The starting design is an antibody Fv, a heavy-chain and a light-chain variable domain, set against the archaeal 30S ribosomal protein S8. It has no well-defined seat on that target in the prediction. All structures and binding effects here come from computation, not measurement.

The target: MLHDPLADAISAVRNAEKAGKRECTIGKNSKMIREVLARMQETGYIEKFEVADTARGGKIKVLLSGKINDCKVIVPRYFVKKDEYEQWEKQFLPASGVGILLVSTSKGLASHRDVRGKLGGALVAYVY

The starting design: VH: DVQLQESGPSLVKPSQTLSLTCSVTGDLSNLGRSSWIRKFPGNRLEYMGYVNFKGMTYYNPSLKSRISITRDTSKNQYYLDLNSVTTEDTATYYCANNGLEYWGQGTLVTVSA VL: DIVLTQSPATLSVTPGNSVSLSCRASQSVDTLFHWYQQKSHESPRLLIKYAGFSVSGIPSRFSGSGSGTDFTLSINSVETEDFGMYFCQQSFSLPYTFGGGTKLEIK

A model of the two together, with the target as the first chain:
């Protein structure tokens, strides 16, 4: 059985938001999970996140803002050329200018807004 | 794009409350944390805190209980109140948004008797 | 609080030459790290976010690199408009913190 810690983390955030909770805990601490949460934090989709229990690999505590309508990993991780983001926005996001696509690029994780017309990559997740 | 502008008094007396307004215009669809930052003489920058779209706040512990950040969504404004000021609060105050990408012009506030 | 230490404090350069500015964090900030330019009497201008992603409208001569604790801003072929103050900033934990700045000046 394939284990996807990012999918588990994003599901935990989504489920807690849908239940109206102020916070959730993510049991797996990885660089990819932290980078995804950082982009969600920058755009206000979560209030903040912080790493705790570092002696045991760490957990992530997420403070929710109530702004998330939906968030999920994208499977498979479709490759997107630098000028192809519009079709994928239409597929995963509800309206023009609403939400973000997270893209794994050769320079690291970025929001599609930051790399449109500049750099392509693999779609990882969406948030709106 | 988002435009921000600070307004308020340029001179405040010690022990009084410094009150500033940030007015926000332009594309409001992508607003995140509505932040205040100050720059002291000598080029030291300090992140003061934020308020978000639901009214949730964060305040830098260095300001203890002296700081309050509030908003008025009907006016697209947010506010800084800093109580019990001293001359050490003399600084240029900036409002900023969208992960500190958009900044106001800054307003110099001098605290002096 | 996470301390950011910038070096050098002042960097003198002849226009047309390339430079690198350094910033070191007191603990890992992953790539949650950003660079700003501030010219006299202006507000800070975001140049690079998340260590390596330039903001729209920033000239391609500006680039950033690093992860963890050591970060670099590079300016290829410095132009006269580039002189001013440069600040690094971390967004890994609140409060956000800034470096003390590097002044880029004409040699």
């Amino acid at each position: 059985m394939l284990h996807d810690p990012l999918a588990d983390a994003i599901s935990a955030v989504r489920n807690a938001e849908k239940a109206g909770k102020r916070e959730c805990t993510i049991g797996k601490n990885s660089k990819m999970i932290r980078e995804v949460l950082a982009r969600m934090q920058e755009t206000g989709y979560i209030e903040k996140f912080e790493v705790a229990d570092t002696a045991r690999g760490g957990k992530i505590k997420v403070l929710l803002s109530g702004k998330i309508n939906d968030c999920k990993v994208i499977v498979p991780r479709y490759f997107v050329k630098k000028d192809e983001y519009e079709q994928w926005e239409k597929q995963f996001l509800p309206a023009s200018g609403v939400g973000i696509l997270l893209v794994s690029t050769s320079k690291g994780l970025a929001s599609h807004r930051d790399v449109r017309g500049k750099l392509g990559g693999a779609l990882v997740a969406y948030v709106y | 794009d988002v435009q921000l502008q600070e307004s308020g008094p340029s001179l405040v007396k010690p022990s009084q409350t410094l009150s500033l307004t940030c007015s926000v215009t332009g594309d409001l669809s992508n607003l995140g944390r509505s932040s205040w930052i100050r720059k002291f003489p000598g080029n030291r920058l300090e992140y003061m805190g934020y308020v978000n779209f639901k009214g949730m706040t964060y305040y830098n512990p260095s300001l203890k209980s002296r700081i309050s950040i509030t908003r008025d969504t009907s006016k697209n404004q947010y506010y800084l109140d800093l109580n019990s000021v001293t001359t050490e609060d003399t600084a240029t105050y900036y409002c900023a948004n969208n992960g500190l990408e958009y900044w106001g012009q800054g307003t110099l506030v001098t605290v002096s008797a | 609080d996470i301390v950011l230490t910038q070096s050098p404090a002042t960097l003198s350069v002849t226009p047309g030459n390339s430079v690198s500015l350094s910033c070191r964090a007191s603990q890992s900030v992953d790539t949650l790290f950003h660079w700003y330019q501030q010219k006299s009497h202006e507000s800070p201008r975001l140049l690079i976010k998340y260590a390596g992603f330039s903001v729209s409208g920033i000239p391609s001569r500006f680039s950033g690199s690093g992860s963890g604790t050591d970060f670099t801003l590079s300016i290829n072929s410095v132009e006269t408009e580039d002189f001013g103050m440069y600040f690094c900033q971390q967004s890994f934990s609140l409060p956000y913190t800034f470096g003390g700045g590097t002044k880029l000046e004409i040699k």

Residues are numbered sequentially along each chain, not by an antibody scheme.

## Mutant 1: three CDRs

With heavy-chain p.Asn98Gln and light-chain p.Thr31Ser and p.Val55Leu, the binder's predicted hold on the target tightens greatly. A defined pose emerges, in which Gln98 of CDR-H3 hydrogen-bonds to the backbone of target Gln41. Ser31 in CDR-L1 only brushes target Glu35, and Leu55 in CDR-L2 grazes target Lys118. Glutamine's extra carbon may give the amide the reach it needs, but the three mutations share the credit. This mutant becomes the current lead.

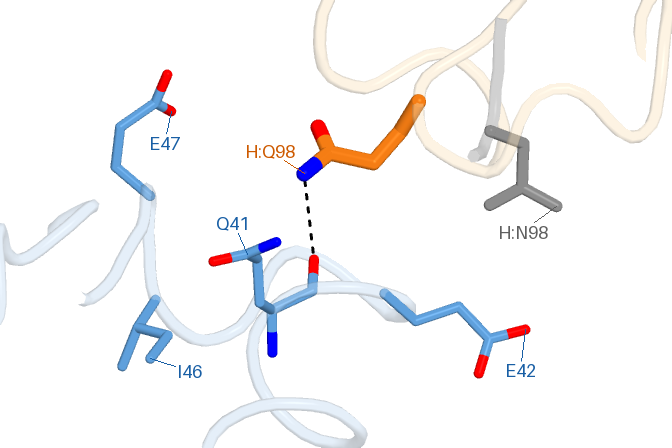
Heavy-chain p.Asn98Gln, with the old side chain in gray, the new one in orange, and target Gln41, Glu42, Ile46 and Glu47 in blue. Each close-up shows one of several predicted models, with close polar atoms joined by dashes; the discussion ignores those that don't recur across predictions.

## Mutant 2: a framework lysine

Our model estimates that light-chain p.Lys49Arg diminishes binding. Lys49 packs against target Glu42 and forms salt bridges with both Glu42 and Asp114, while arginine keeps only the bridge to Asp114. The charge is the same, so shape is the likely issue: lysine's compact tip seems to fit between the two acids better than a broad guanidinium group. Lys49 stays.

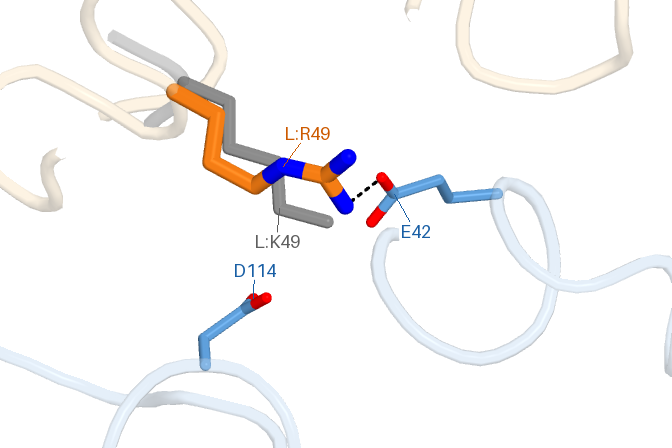
Light-chain p.Lys49Arg with target Glu42 and Asp114.

## Mutant 3: an aromatic on each chain

Carrying heavy-chain p.Tyr50Ser and light-chain p.Phe53Pro, the modelled complex appears far less stable than the current lead and has no reliable pose. In the lead, Tyr50 of CDR-H2 lightly touches target Glu47 and Lys48. Phe53 of CDR-L2 lies across target Lys107, Gly108, Leu109, Ala110 and Val115. Proline probably cannot cover that largely nonpolar patch, though losing the tyrosine could matter too. Both mutations are dropped.

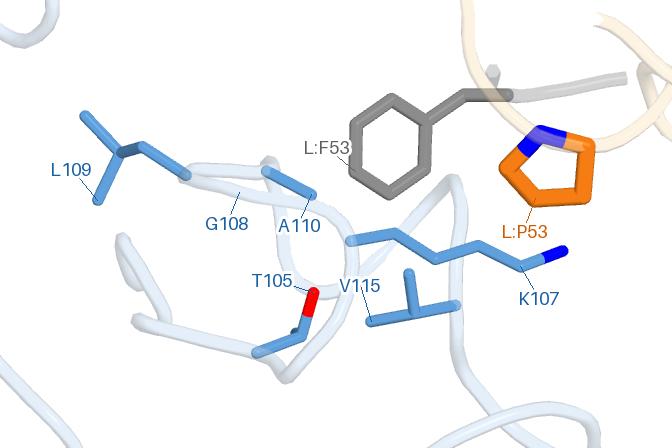
Light-chain p.Phe53Pro overlaid near target Lys107, Gly108, Leu109, Ala110 and Val115.

## Mutant 4: CDR-H2 and CDR-L1

Heavy-chain p.Tyr50Ala and p.Phe53Leu, together with light-chain p.Asp30Ser, are predicted to be strongly unfavorable. No clear pose remains. The mutant gives up the Tyr50 ring, the heavy-chain Phe53 ring that rests on target Ser65 and Lys67, and the charge that lets Asp30 form a salt bridge with target Arg34. Any of these losses could be responsible, and the lead is unchanged.

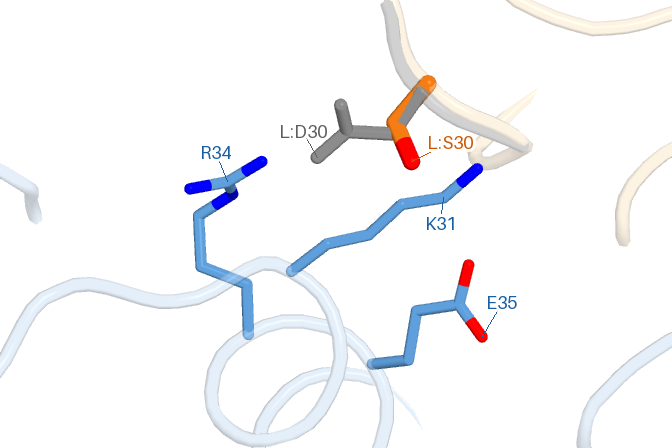
Light-chain p.Asp30Ser overlaid near target Lys31, Arg34 and Glu35.

## Mutant 5: around two target glutamates

With heavy-chain p.Tyr50Arg and p.Asn52Leu and light-chain p.Ser31Phe, the binder is expected to bind much less tightly. Its placement becomes uncertain. Asn52 in CDR-H2 packs against and hydrogen-bonds to target Glu47, and a leucine side chain cannot make that bond. Phenylalanine may also crowd target Glu35, which Ser31 just reaches. Arginine at position 50 might look like a partner for Glu47, but it does not rescue this combination, which is set aside.

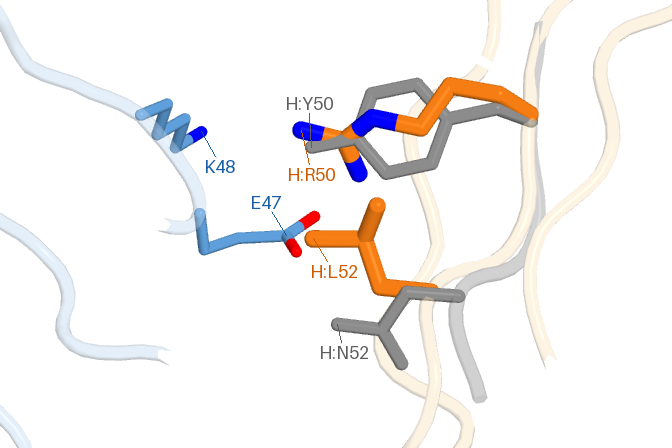
Heavy-chain p.Tyr50Arg and p.Asn52Leu overlaid near target Glu47 and Lys48.

## Mutant 6: three conservative swaps

The mutant with heavy-chain p.Phe53Leu and light-chain p.Asp30Glu and p.Phe53Tyr is predicted to bind far less tightly than the current lead. It too lacks a dependable pose. Leucine offers target Ser65 and Lys67 less surface, glutamate extends the acid that pairs with target Arg34, and tyrosine brings a hydroxyl to the patch around target Leu109 and Val115. Which matters most is unresolved, but similar chemistry is no guarantee of a similar fit. None is kept.

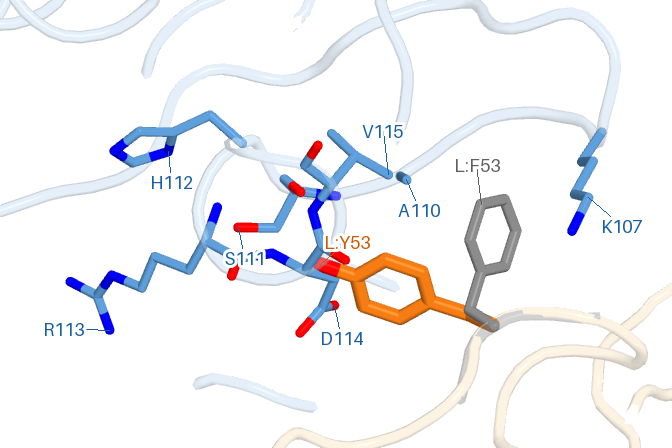
Light-chain p.Phe53Tyr overlaid near target Lys107, Ala110, Asp114 and Val115.

## Mutant 7: one methyl group

With light-chain p.Gly52Ala, the computed hold on the target tightens. Gly52 in CDR-L2 scarcely reaches target Lys107, whereas alanine packs against it. The methyl group probably fills a small gap, and it may also steady the loop next to light-chain Phe53. Since it is the only change, the gain belongs to Ala52, which joins the current lead.

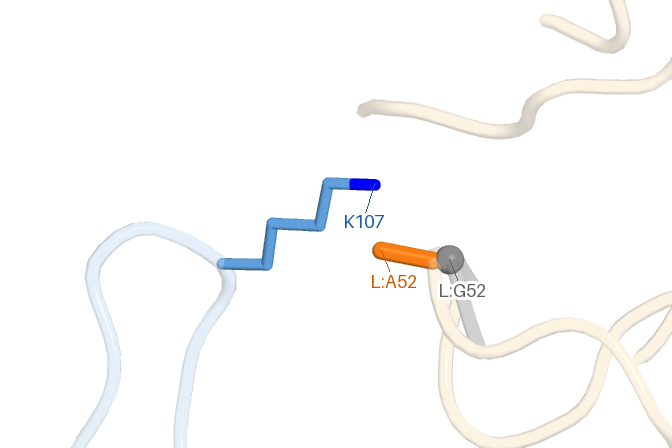
Light-chain p.Gly52Ala with target Lys107.

## Mutant 8: along CDR-H2

Our model estimates that heavy-chain p.Asn52Ser, p.Lys54Arg and p.Met56Asn together boost binding. Ser52 preserves asparagine's hydrogen bond and packing with target Glu47. Asn56 adds both kinds of contact with that glutamate, where methionine only grazed target Arg22 and Leu63. Lys54 merely brushed target Ser65, but Arg54 packs against Ser65 and Arg22 and hydrogen-bonds to the backbone of Leu64.

There are costs: Arg54 sits near the like charge of target Arg22, and heavy-chain Arg33 loses its salt bridge to Glu47. The new hydrogen bonds, including one from heavy-chain Gln98 to the Glu47 backbone, plausibly outweigh them. All three mutations go forward as a set.

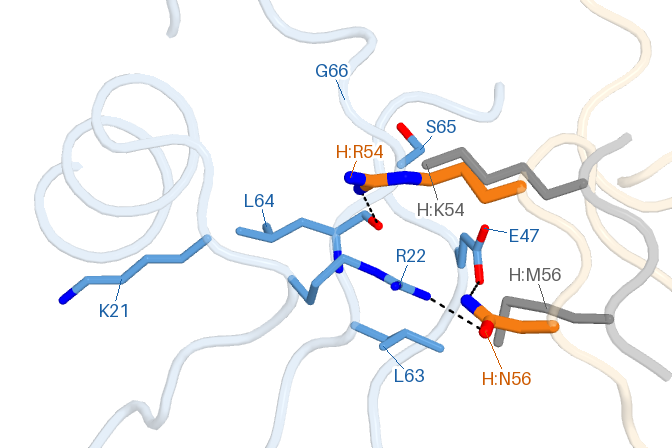
Heavy-chain p.Lys54Arg and p.Met56Asn with target Arg22, Glu47, Leu63, Leu64 and Ser65.

## Mutant 9: a CDR-L1 leucine

Carrying light-chain p.Leu32Trp, the predicted complex appears much less stable than the current lead. Leu32 packs against Ala38 on a target helix, and with tryptophan the model no longer settles on a pose. The likeliest reading is that the indole is too bulky for this spot and pushes the surfaces apart. Leu32 stays.

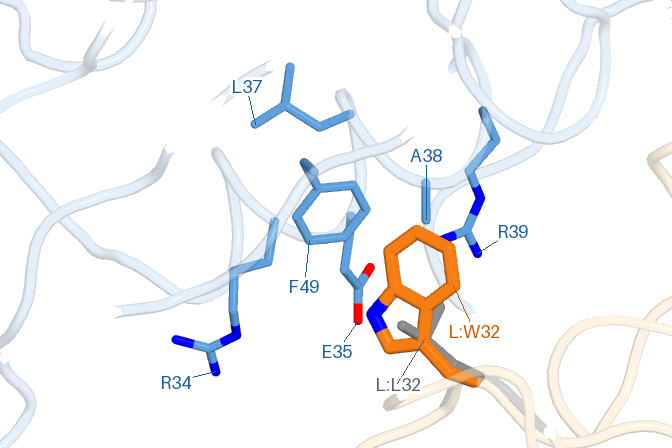
Light-chain p.Leu32Trp overlaid near target Arg34, Glu35, Ala38 and Arg39.

## Mutant 10: CDR-H1 and CDR-L2

Heavy-chain p.Arg33Tyr with light-chain p.Tyr50Asn and p.Ser54Phe comes out unfavorable in the prediction. Tyr33 still packs against target Glu47 but lacks arginine's hydrogen bond to its backbone. Asn50 hydrogen-bonds to target Arg39 and Glu42, yet gives up tyrosine's bond to the Ala38 backbone and its packing on Glu42. Phe54 keeps a backbone hydrogen bond to target Lys118 and adds packing there. The gains apparently do not cover the losses, so the lead stands.

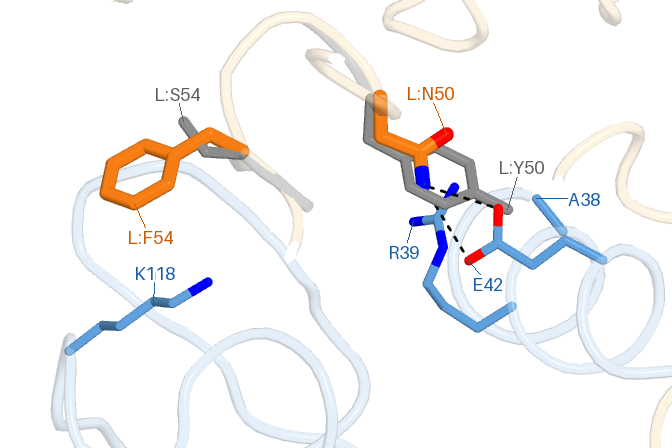
Light-chain p.Tyr50Asn and p.Ser54Phe with target Ala38, Arg39, Glu42 and Lys118.

## Mutant 11: three tyrosines

With light-chain p.Asp30Tyr, p.Phe53Tyr and p.Phe92Tyr, the binder is expected to bind far less tightly. The pose is no longer well defined. Tyr30 cannot replace the salt bridge to target Arg34, and Tyr53 again brings a hydroxyl to the nonpolar patch. Phe92 in CDR-L3 only skims Arg34, so it has little contact to lose. Positions 30 and 53 are the likelier causes, though neither is tested alone. The mutant is discarded.

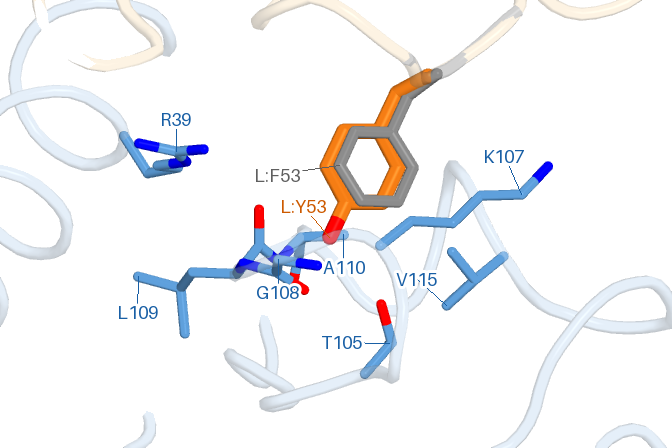
Light-chain p.Phe53Tyr overlaid near target Lys107, Gly108, Leu109, Ala110 and Val115.

## Mutant 12: an acid, a proline and a hydroxyl

The mutant with heavy-chain p.Asn30Asp and p.Tyr50Pro and light-chain p.Tyr96Phe is predicted to bind much less tightly than the current lead. Asp30 in CDR-H1 turns a glancing contact with target Arg113 into a salt bridge. But Phe96 in CDR-L3 lacks the hydroxyl that hydrogen-bonds to target Gln41, and Pro50 makes no consistent contact where tyrosine brushed target Lys48. Heavy-chain Arg33 and Ser52 also lose their hydrogen bonds to target Glu47, perhaps because proline distorts the region. The lead is retained.

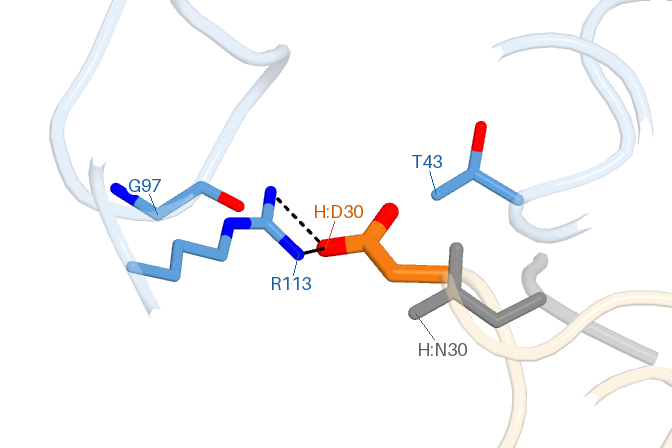
Heavy-chain p.Asn30Asp with target Thr43, Gly97 and Arg113.

## Mutant 13: CDR-H3 and CDR-L3

With heavy-chain p.Gly99Ser and light-chain p.Phe92Leu, the modelled hold on the target tightens. Ser99 packs against target Glu42, which glycine hardly reached. Leu92 touches target Arg34 as lightly as phenylalanine did and also brushes target Phe49. Light-chain Ser31 gains a backbone hydrogen bond to target Glu35, while light-chain Ser54 loses one to target Lys118. Closer packing at Glu42 may help, but the mutations are not separated. Both enter the current lead.

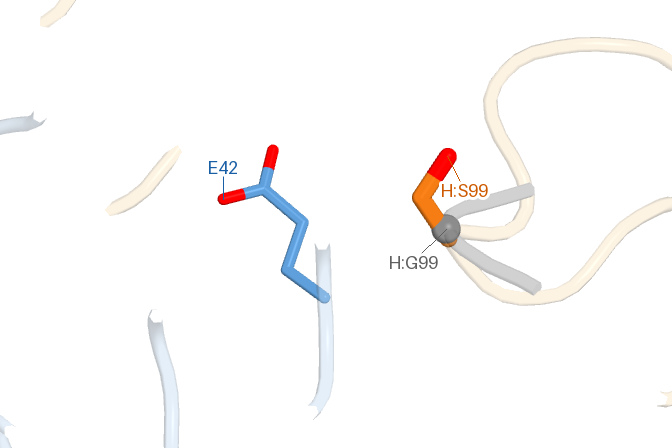
Heavy-chain p.Gly99Ser with target Glu42.

## Mutant 14: leucine to methionine

Our model estimates that light-chain p.Leu92Met leaves binding about the same. Methionine packs against target Arg34, where leucine only grazes Arg34 and Phe49, but heavy-chain Ser99 loses its packing on target Glu42. These shifts may cancel, and Leu92 stays.

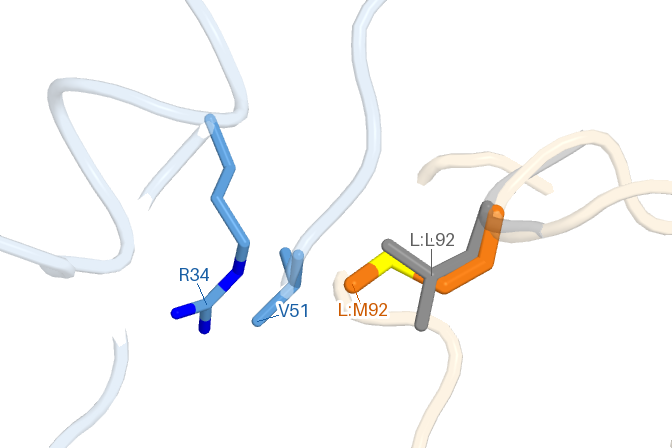
Light-chain p.Leu92Met with target Arg34 and Val51.

## What the target wants

Mutant 13 is the best design overall, with a confidently modelled interface and far better predicted binding than the start. It carries heavy-chain p.Asn52Ser, p.Lys54Arg, p.Met56Asn, p.Asn98Gln and p.Gly99Ser, and light-chain p.Thr31Ser, p.Gly52Ala, p.Val55Leu and p.Phe92Leu.

The final design: VH: DVQLQESGPSLVKPSQTLSLTCSVTGDLSNLGRSSWIRKFPGNRLEYMGYVSFRGNTYYNPSLKSRISITRDTSKNQYYLDLNSVTTEDTATYYCANQSLEYWGQGTLVTVSA VL: DIVLTQSPATLSVTPGNSVSLSCRASQSVDSLFHWYQQKSHESPRLLIKYAAFSLSGIPSRFSGSGSGTDFTLSINSVETEDFGMYFCQQSLSLPYTFGGGTKLEIK

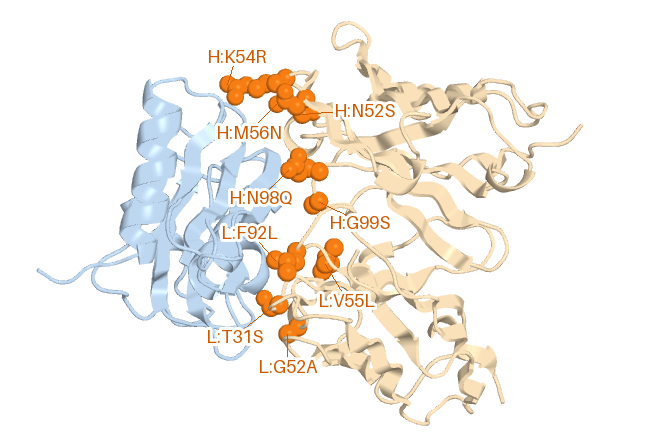
The whole final complex, with the target in pale blue, the binder in pale orange and the side chains that differ from the start as orange spheres.

On the heavy chain, the predictions favor hydrogen-bond donors around target Glu47. Tyr50, Ser52 and Asn56 bond to this strand residue, and Arg33 and Gln98 reach its backbone. Gln98 and Arg54 also bond to the backbone of target Gln41 and Leu64, respectively, while small Ser99 rests against target Glu42.

On the light chain, they favor a close match to the target helix running from Arg34 to Glu42: Asp30 for Arg34, a small polar Ser31 for Glu35 and Arg39, a medium-sized Leu32 for Ala38, and the tyrosines at 96 and 50 for Gln41 and Glu42. Light-chain Lys49 bridges target Glu42 and Asp114, while Ala52 packs on target Lys107 and Phe53 covers the stretch from Lys107 to Ala110, plus Val115.

The clearest things to avoid are arginine at light-chain 49 and tryptophan at light-chain 32, each unfavorable on its own. Every mutant that replaces heavy-chain Tyr50, light-chain Asp30 or either chain's Phe53 is predicted to bind far worse, though always alongside other mutations. The predictions favor leaving those residues in place and making modest additions to the packing and hydrogen bonds around them.